Interface mutations in a minibinder against a methionyl-tRNA formyltransferase-like protein

The target is a methionyl-tRNA formyltransferase-like protein. Its site combines helices and loops that present aromatic and other nonpolar side chains alongside charged ones, and an 84-residue minibinder meets it with two helices. All structures and outcomes described here are predictions from models, and none has been tested by experiment.

Target sequence: MEELTSILEQATAGVGSDYFYLNLDGGDPVYRERVYCYELYHQMRLRWPAQTPFYLNGEVDKARHPKMIELRDRFPKPDLLVHKPGYMAGNFAVIEVKCERASMAGIAKDLETLSFFVNEFGYQRAIYLIYGDAAMATLKQVQEVAQNMGDPGPIEYWAHVAPDTAAAPI

Starting binder sequence: GLSPKERRKREAAYQAQYARAFFRWELRKAMKKAGIGKNHPAVRKKVRKFLQIIKEYLAAAADDADADTDVSDDDVDAFVNNFL

The binder's first helix runs from the target loop around Tyr87, across Phe75, Phe116 and Phe121, to Glu112 and Glu120. Its second helix lies against target His65, Lys67, Met68 and Leu71. Each variant is built on and compared with the working design, the best sequence so far.

The first variant, Arg24→Tyr/Tyr57→Thr, replaces an arginine that forms a salt bridge with target Glu120 and a tyrosine that hydrogen-bonds to target Asp61 while touching His65 and Met68. It is a poorer predicted binder and is set aside. Tyr24 still meets Glu120, and Thr57 still meets His65 and Met68, but the salt bridge and hydrogen bond are gone. Either loss could account for the decline.

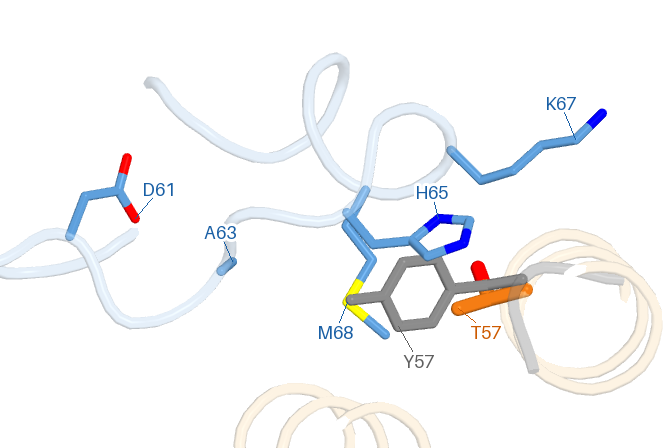
Tyr57→Thr near target Asp61, His65 and Met68, with the old side chain in gray, the new one in orange and target residues in blue. Throughout, dashed lines are the polar contacts of just the one model drawn; the text follows the consensus of the predictions, so the two can differ.

In Ala21→Trp/Arg24→Ile/Glu56→Leu, the original alanine sits against target Phe116, the arginine pairs with Glu120, and the glutamate only grazes His65. Computed binding goes down sharply. The binder cannot be placed reliably, so no new contacts can be assigned. Crowding by tryptophan and removal of the positive charge are both plausible causes.

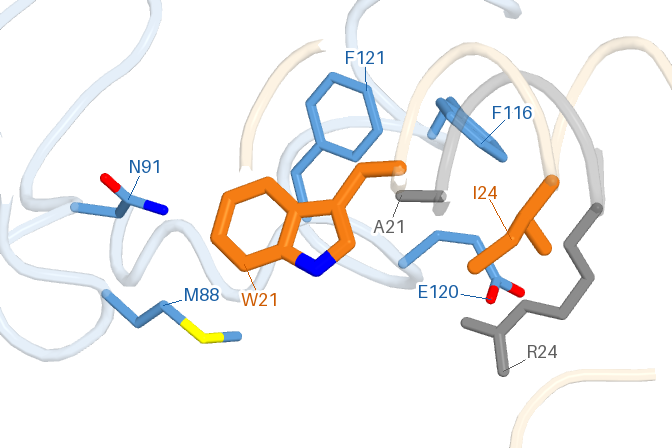
Ala21→Trp/Arg24→Ile with target Phe116, Glu120 and Phe121.

Tyr14→Glu/Ile53→Tyr alters an isoleucine next to target Lys67 and a tyrosine that spans target Gly86, Tyr87, Met88 and Phe121 and hydrogen-bonds to Asn91. The calculation strongly disfavors the pair, and the starting sequence remains the working design. Again the modelled complex is too uncertain to interpret, although a charged glutamate seems an unlikely substitute for a broadly engaged aromatic ring.

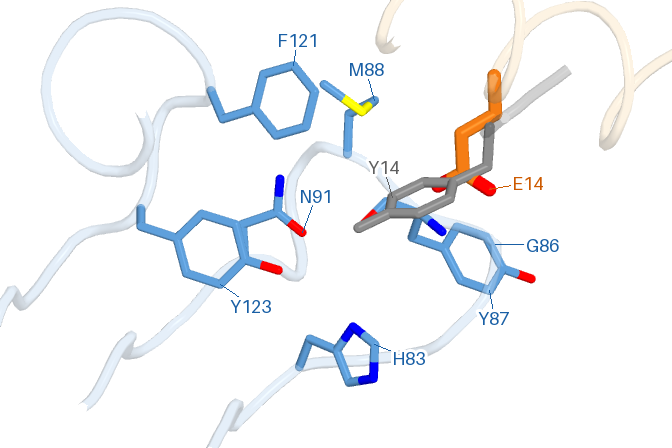
Tyr14→Glu with target Gly86, Tyr87, Met88, Asn91 and Phe121.

Arg7→His/Arg10→Met changes two arginines early in the first helix. Arg7 has no persistent partner, whereas Arg10 touches target Gly86 and hydrogen-bonds to Tyr87. This variant is predicted to bind more tightly and becomes the working design. Met10 rests on target Pro85, binder Tyr14 shifts from the Gly86 to Met88 stretch toward target His83, and binder Arg24 gains a hydrogen bond to the Glu120 backbone. The benefit may come from this rearrangement, but it cannot be assigned to either mutation.

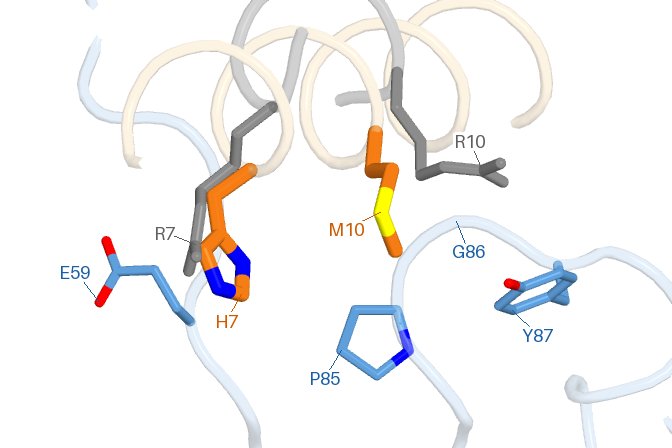
Arg7→His/Arg10→Met with target Pro85, Gly86 and Tyr87.

Phe22→Tyr/Ile53→Leu involves a ring surrounded by target Leu71, Arg74, Phe75, Pro76 and Phe116, together with the isoleucine beside Lys67. The result is a much poorer predicted binder. Tyr22 keeps most of those neighbors and hydrogen-bonds to the Arg74 backbone, while Leu53 meets target Met68 and Leu71. However, binder Glu26 loses a salt bridge with Arg74, and binder Arg24 loses its bond to the Glu120 backbone. Burying a hydroxyl may cost more than its new bond repays, though the leucine could also contribute.

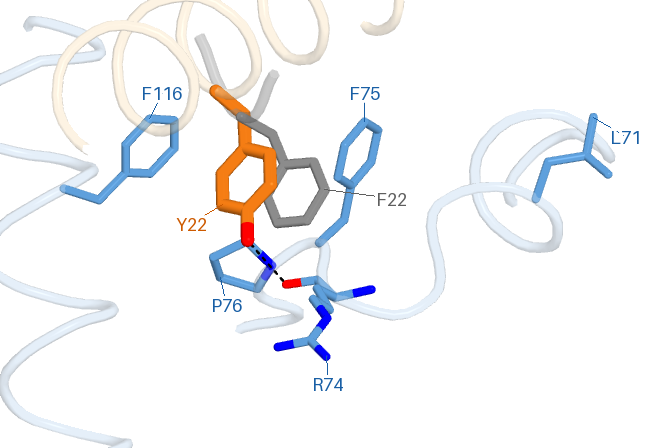
Phe22→Tyr with target Leu71, Arg74, Phe75, Pro76 and Phe116.

Ala21→Arg/Arg24→His replaces the alanine, now touching target Phe116 and Phe121, and the arginine that engages both the side chain and backbone of Glu120. The variant is predicted to bind far more weakly. Arg21 lies against the same phenylalanines without taking over the salt bridge, and His24 makes no lasting contact. The likely problem is that a positive charge has moved from an acidic partner to a nonpolar surface.

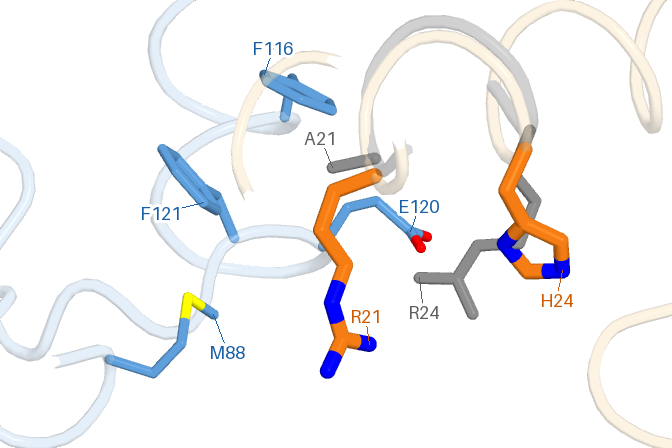
Ala21→Arg/Arg24→His with target Phe116, Glu120 and Phe121.

Tyr14→Glu/Gln15→Phe/Tyr57→Phe affects both helices. In the working design, Tyr14 hydrogen-bonds to target His83 and Tyr123 and touches Phe121, Gln15 meets target Asp61, and Tyr57 hydrogen-bonds to that aspartate. The combination is computed to be highly unfavorable. Glu14 turns to target Pro85 and Gly86, Phe15 contacts Asp61 and Met68, and Phe57 retains only His65 and Met68. Binder Tyr18 also loses its hold on target Pro76, Phe116 and Phe117, suggesting that the disruption spreads into the aromatic center.

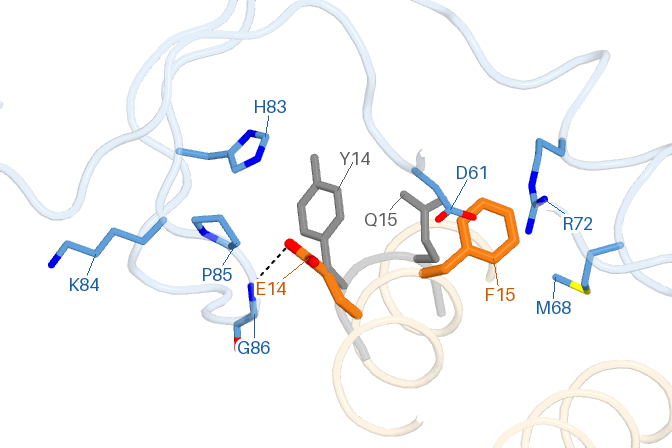
Tyr14→Glu/Gln15→Phe with target Asp61, Met68, His83, Pro85 and Gly86.

Met10→Arg/Tyr18→Phe restores arginine in place of the methionine on target Pro85 and removes the hydroxyl of Tyr18. That tyrosine sits among target Phe75, Phe116, Phe117 and Phe121 and hydrogen-bonds to the Pro76 backbone. Computed binding goes up, and both mutations are carried forward. Phe18 keeps the aromatic neighbors and also lies against target Val60 and Pro76. Arg10 touches target Tyr87, and binder Tyr14 returns to Gly86, Tyr87 and Met88. A wholly nonpolar ring probably suits this pocket, although its effect is not separated from that of the arginine.

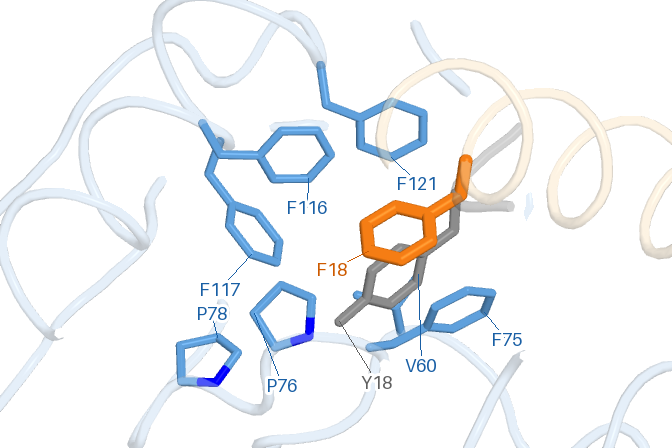
Tyr18→Phe with target Val60, Phe75, Pro76, Phe116, Phe117 and Phe121.

Leu2→Glu/His7→Arg/Ala13→Asn changes one residue in the binder's opening loop and two in its first helix, none in regular contact with the target. The variant is a better predicted binder and takes over as the working design. Glu2 only brushes target Tyr87, Arg7 and Asn13 have no consistent partners, and binder Tyr14 gains contact with target Asn91. These small differences do not clearly explain the gain.

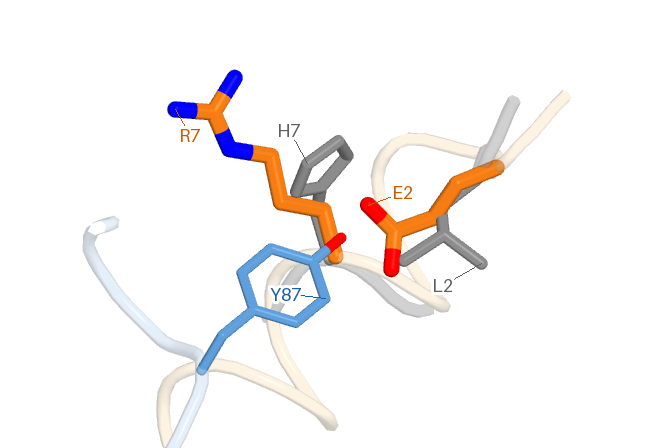
Leu2→Glu/His7→Arg with target Tyr87.

On the second helix, Ile53→Val/Tyr57→Glu replaces an isoleucine touching target Lys67 and Leu71 and a tyrosine touching Ala63, His65 and Met68. Computed binding is essentially unchanged, so the working design is retained. Val53 meets Lys67 and Met68, while Glu57 keeps the tyrosine's neighbors and hydrogen-bonds to the backbone of target Arg64 and His65. These bonds may offset the lost ring and a new approach of like charges between binder Arg8 and target Arg64.

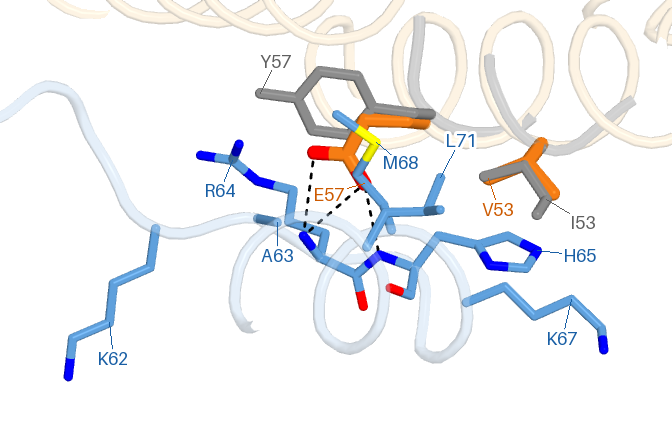
Ile53→Val/Tyr57→Glu with target Arg64, His65, Lys67, Met68 and Leu71.

Arg10→Leu/Gln17→Met/Phe18→Tyr replaces an arginine hydrogen-bonded to target Gly86 and Tyr87, a glutamine beside Met88, and the phenylalanine in the aromatic pocket. It is disfavored by the calculation. Leu10 stays against the loop without hydrogen bonds, and Met17 stays on Met88. Tyr18 regains its bond to the target Pro76 backbone but loses Phe117. This fits a preference for phenylalanine at binder position 18, though the arginine's lost bonds may matter too.

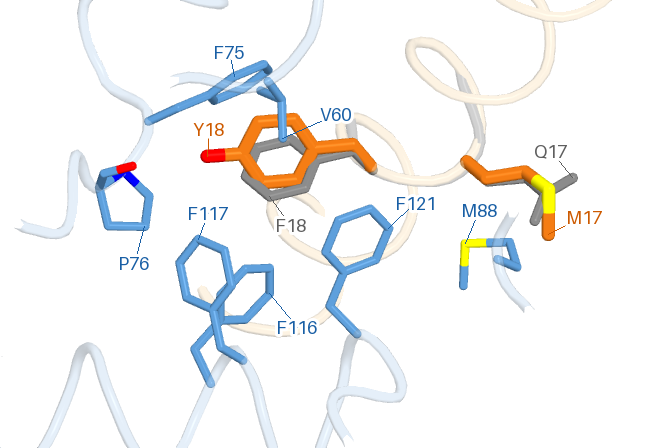
Gln17→Met/Phe18→Tyr with target Phe75, Pro76, Met88 and Phe117.

In Tyr14→Val/Gln15→His/Phe18→Met, the outgoing rings occupy the target's Tyr87 loop and aromatic pocket, while the glutamine skims target Val60 through Ala63. Predicted binding is much weaker. His15 hydrogen-bonds to target Asp61, but Val14 no longer reaches Asn91 or Phe121, and Met18 gives up Phe75, Pro76, Phe116 and Phe117. An added polar bond apparently cannot make up for so much lost aromatic packing.

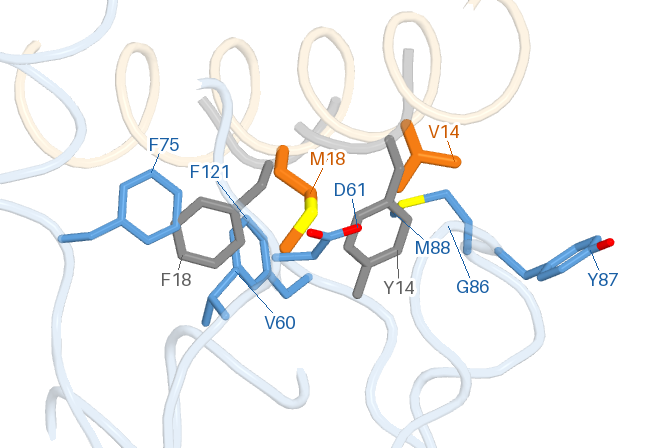
Tyr14→Val/Phe18→Met with target Val60, Phe75, Tyr87, Met88 and Phe121.

Gln15→Lys/Phe18→Ser/Tyr57→Met changes the same lightly engaged glutamine and pocket phenylalanine, plus the tyrosine on target Ala63, His65 and Met68. Computed binding falls steeply. Lys15 hydrogen-bonds to the target Arg64 backbone and Met57 keeps His65 and Met68, but Ser18 touches only target Lys62 and Phe121. Binder Tyr14 also loses Phe121. The small, polar serine probably leaves much of the pocket unfilled.

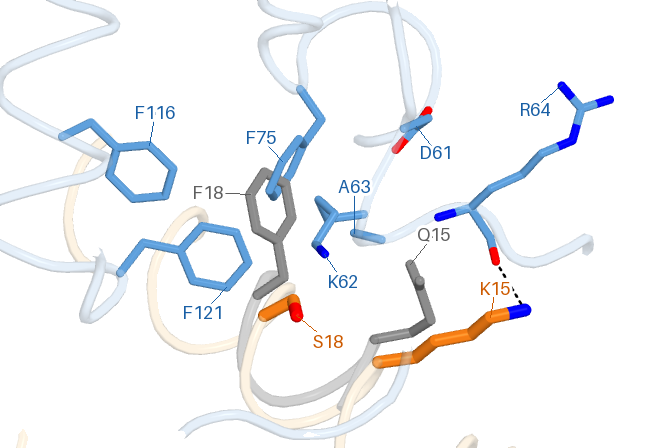
Gln15→Lys/Phe18→Ser with target Lys62, Arg64, Phe75, Phe116 and Phe121.

Tyr14→Leu/Ala21→Val puts branched nonpolar side chains in place of the tyrosine bridging the target's Tyr87 loop and Phe121 and the alanine on Phe116. This is a far poorer predicted binder. Val21 adds contacts with target Glu120 and Phe121, but Leu14 retains only Gly86. Binder Arg10 also releases Tyr87, and Phe18 loses target Pro76. Hydrophobicity alone may be insufficient at position 14, or the larger valine may displace the helix.

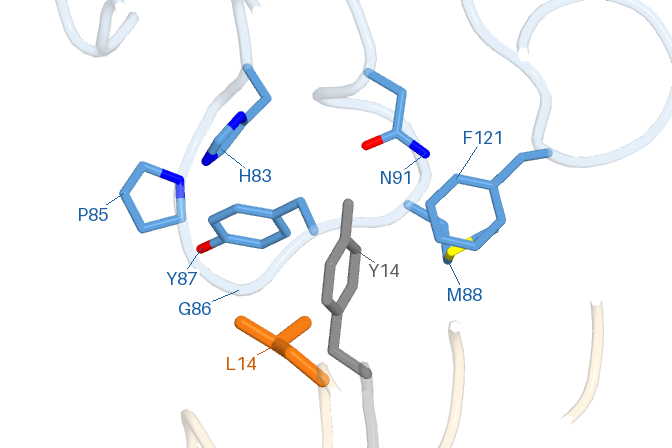
Tyr14→Leu with target Gly86, Tyr87, Met88, Asn91 and Phe121.

Arg24→Trp/Arg28→Lys replaces both arginines that form salt bridges with target Glu120. The change is computed to be unfavorable and is not kept. Lys28 preserves its bridge, whereas Trp24 finds no stable partner, and binder Tyr14 loses its packing against target Asn91. The missing charge pair at position 24 is the likeliest cause.

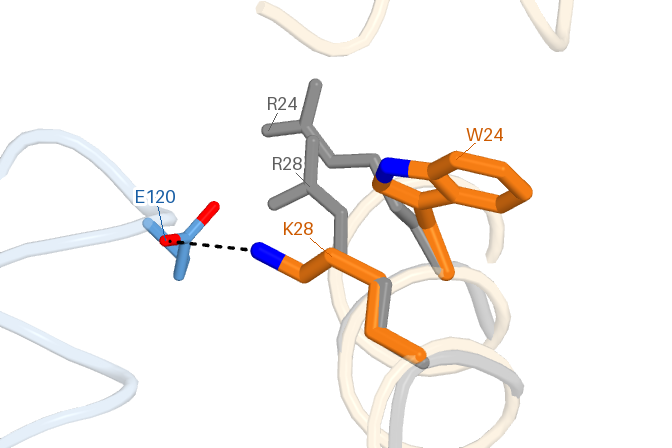
Arg24→Trp/Arg28→Lys with target Glu120.

The best design overall is the one produced by Leu2→Glu/His7→Arg/Ala13→Asn. Because Arg7 and Arg10 are both restored, it differs from the start only by Leu2→Glu/Ala13→Asn/Tyr18→Phe. It is predicted to bind much more tightly than the starting design, and its interface is modelled with confidence.

Final binder sequence: GESPKERRKREANYQAQFARAFFRWELRKAMKKAGIGKNHPAVRKKVRKFLQIIKEYLAAAADDADADTDVSDDDVDAFVNNFL

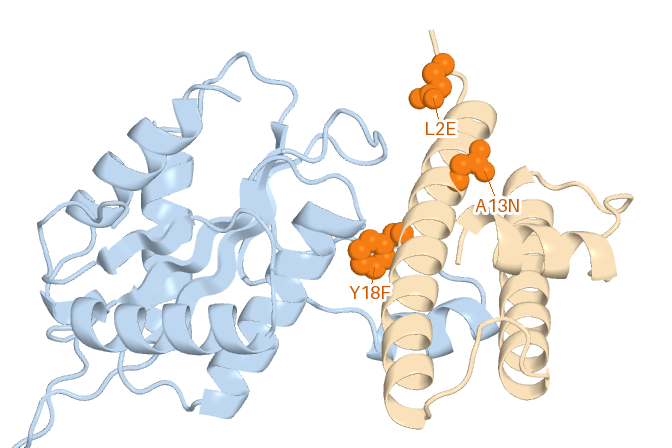
The final complex, with the target in pale blue, the binder in pale orange and the side chains that differ from the start as orange spheres.

For this target, the predictions favor an aromatic face on the binder's first helix. Phe18 fills the pocket lined by target Phe75, Phe116, Phe117 and Phe121, with binder Phe22 and Trp25 extending the packing. Binder Tyr14 covers the Tyr87 loop and hydrogen-bonds to target Asn91, and a small Ala21 fits against Phe116. Positive side chains flank this face: binder Arg24 and Arg28 pair with target Glu120, Lys29 pairs with Glu112, and the more replaceable Arg10 holds the loop. The second helix covers target Met68 and Leu71 with Phe50, Ile53, Ile54 and Tyr57, and it tolerates valine at 53 combined with glutamate at 57.

The calculations disfavor variants that remove the ring at binder position 14 or 18, add a hydroxyl at 18 or 22, enlarge Ala21, or replace Arg24. Because every variant combines mutations, these preferences are inferences, best supported at positions where several variants agree.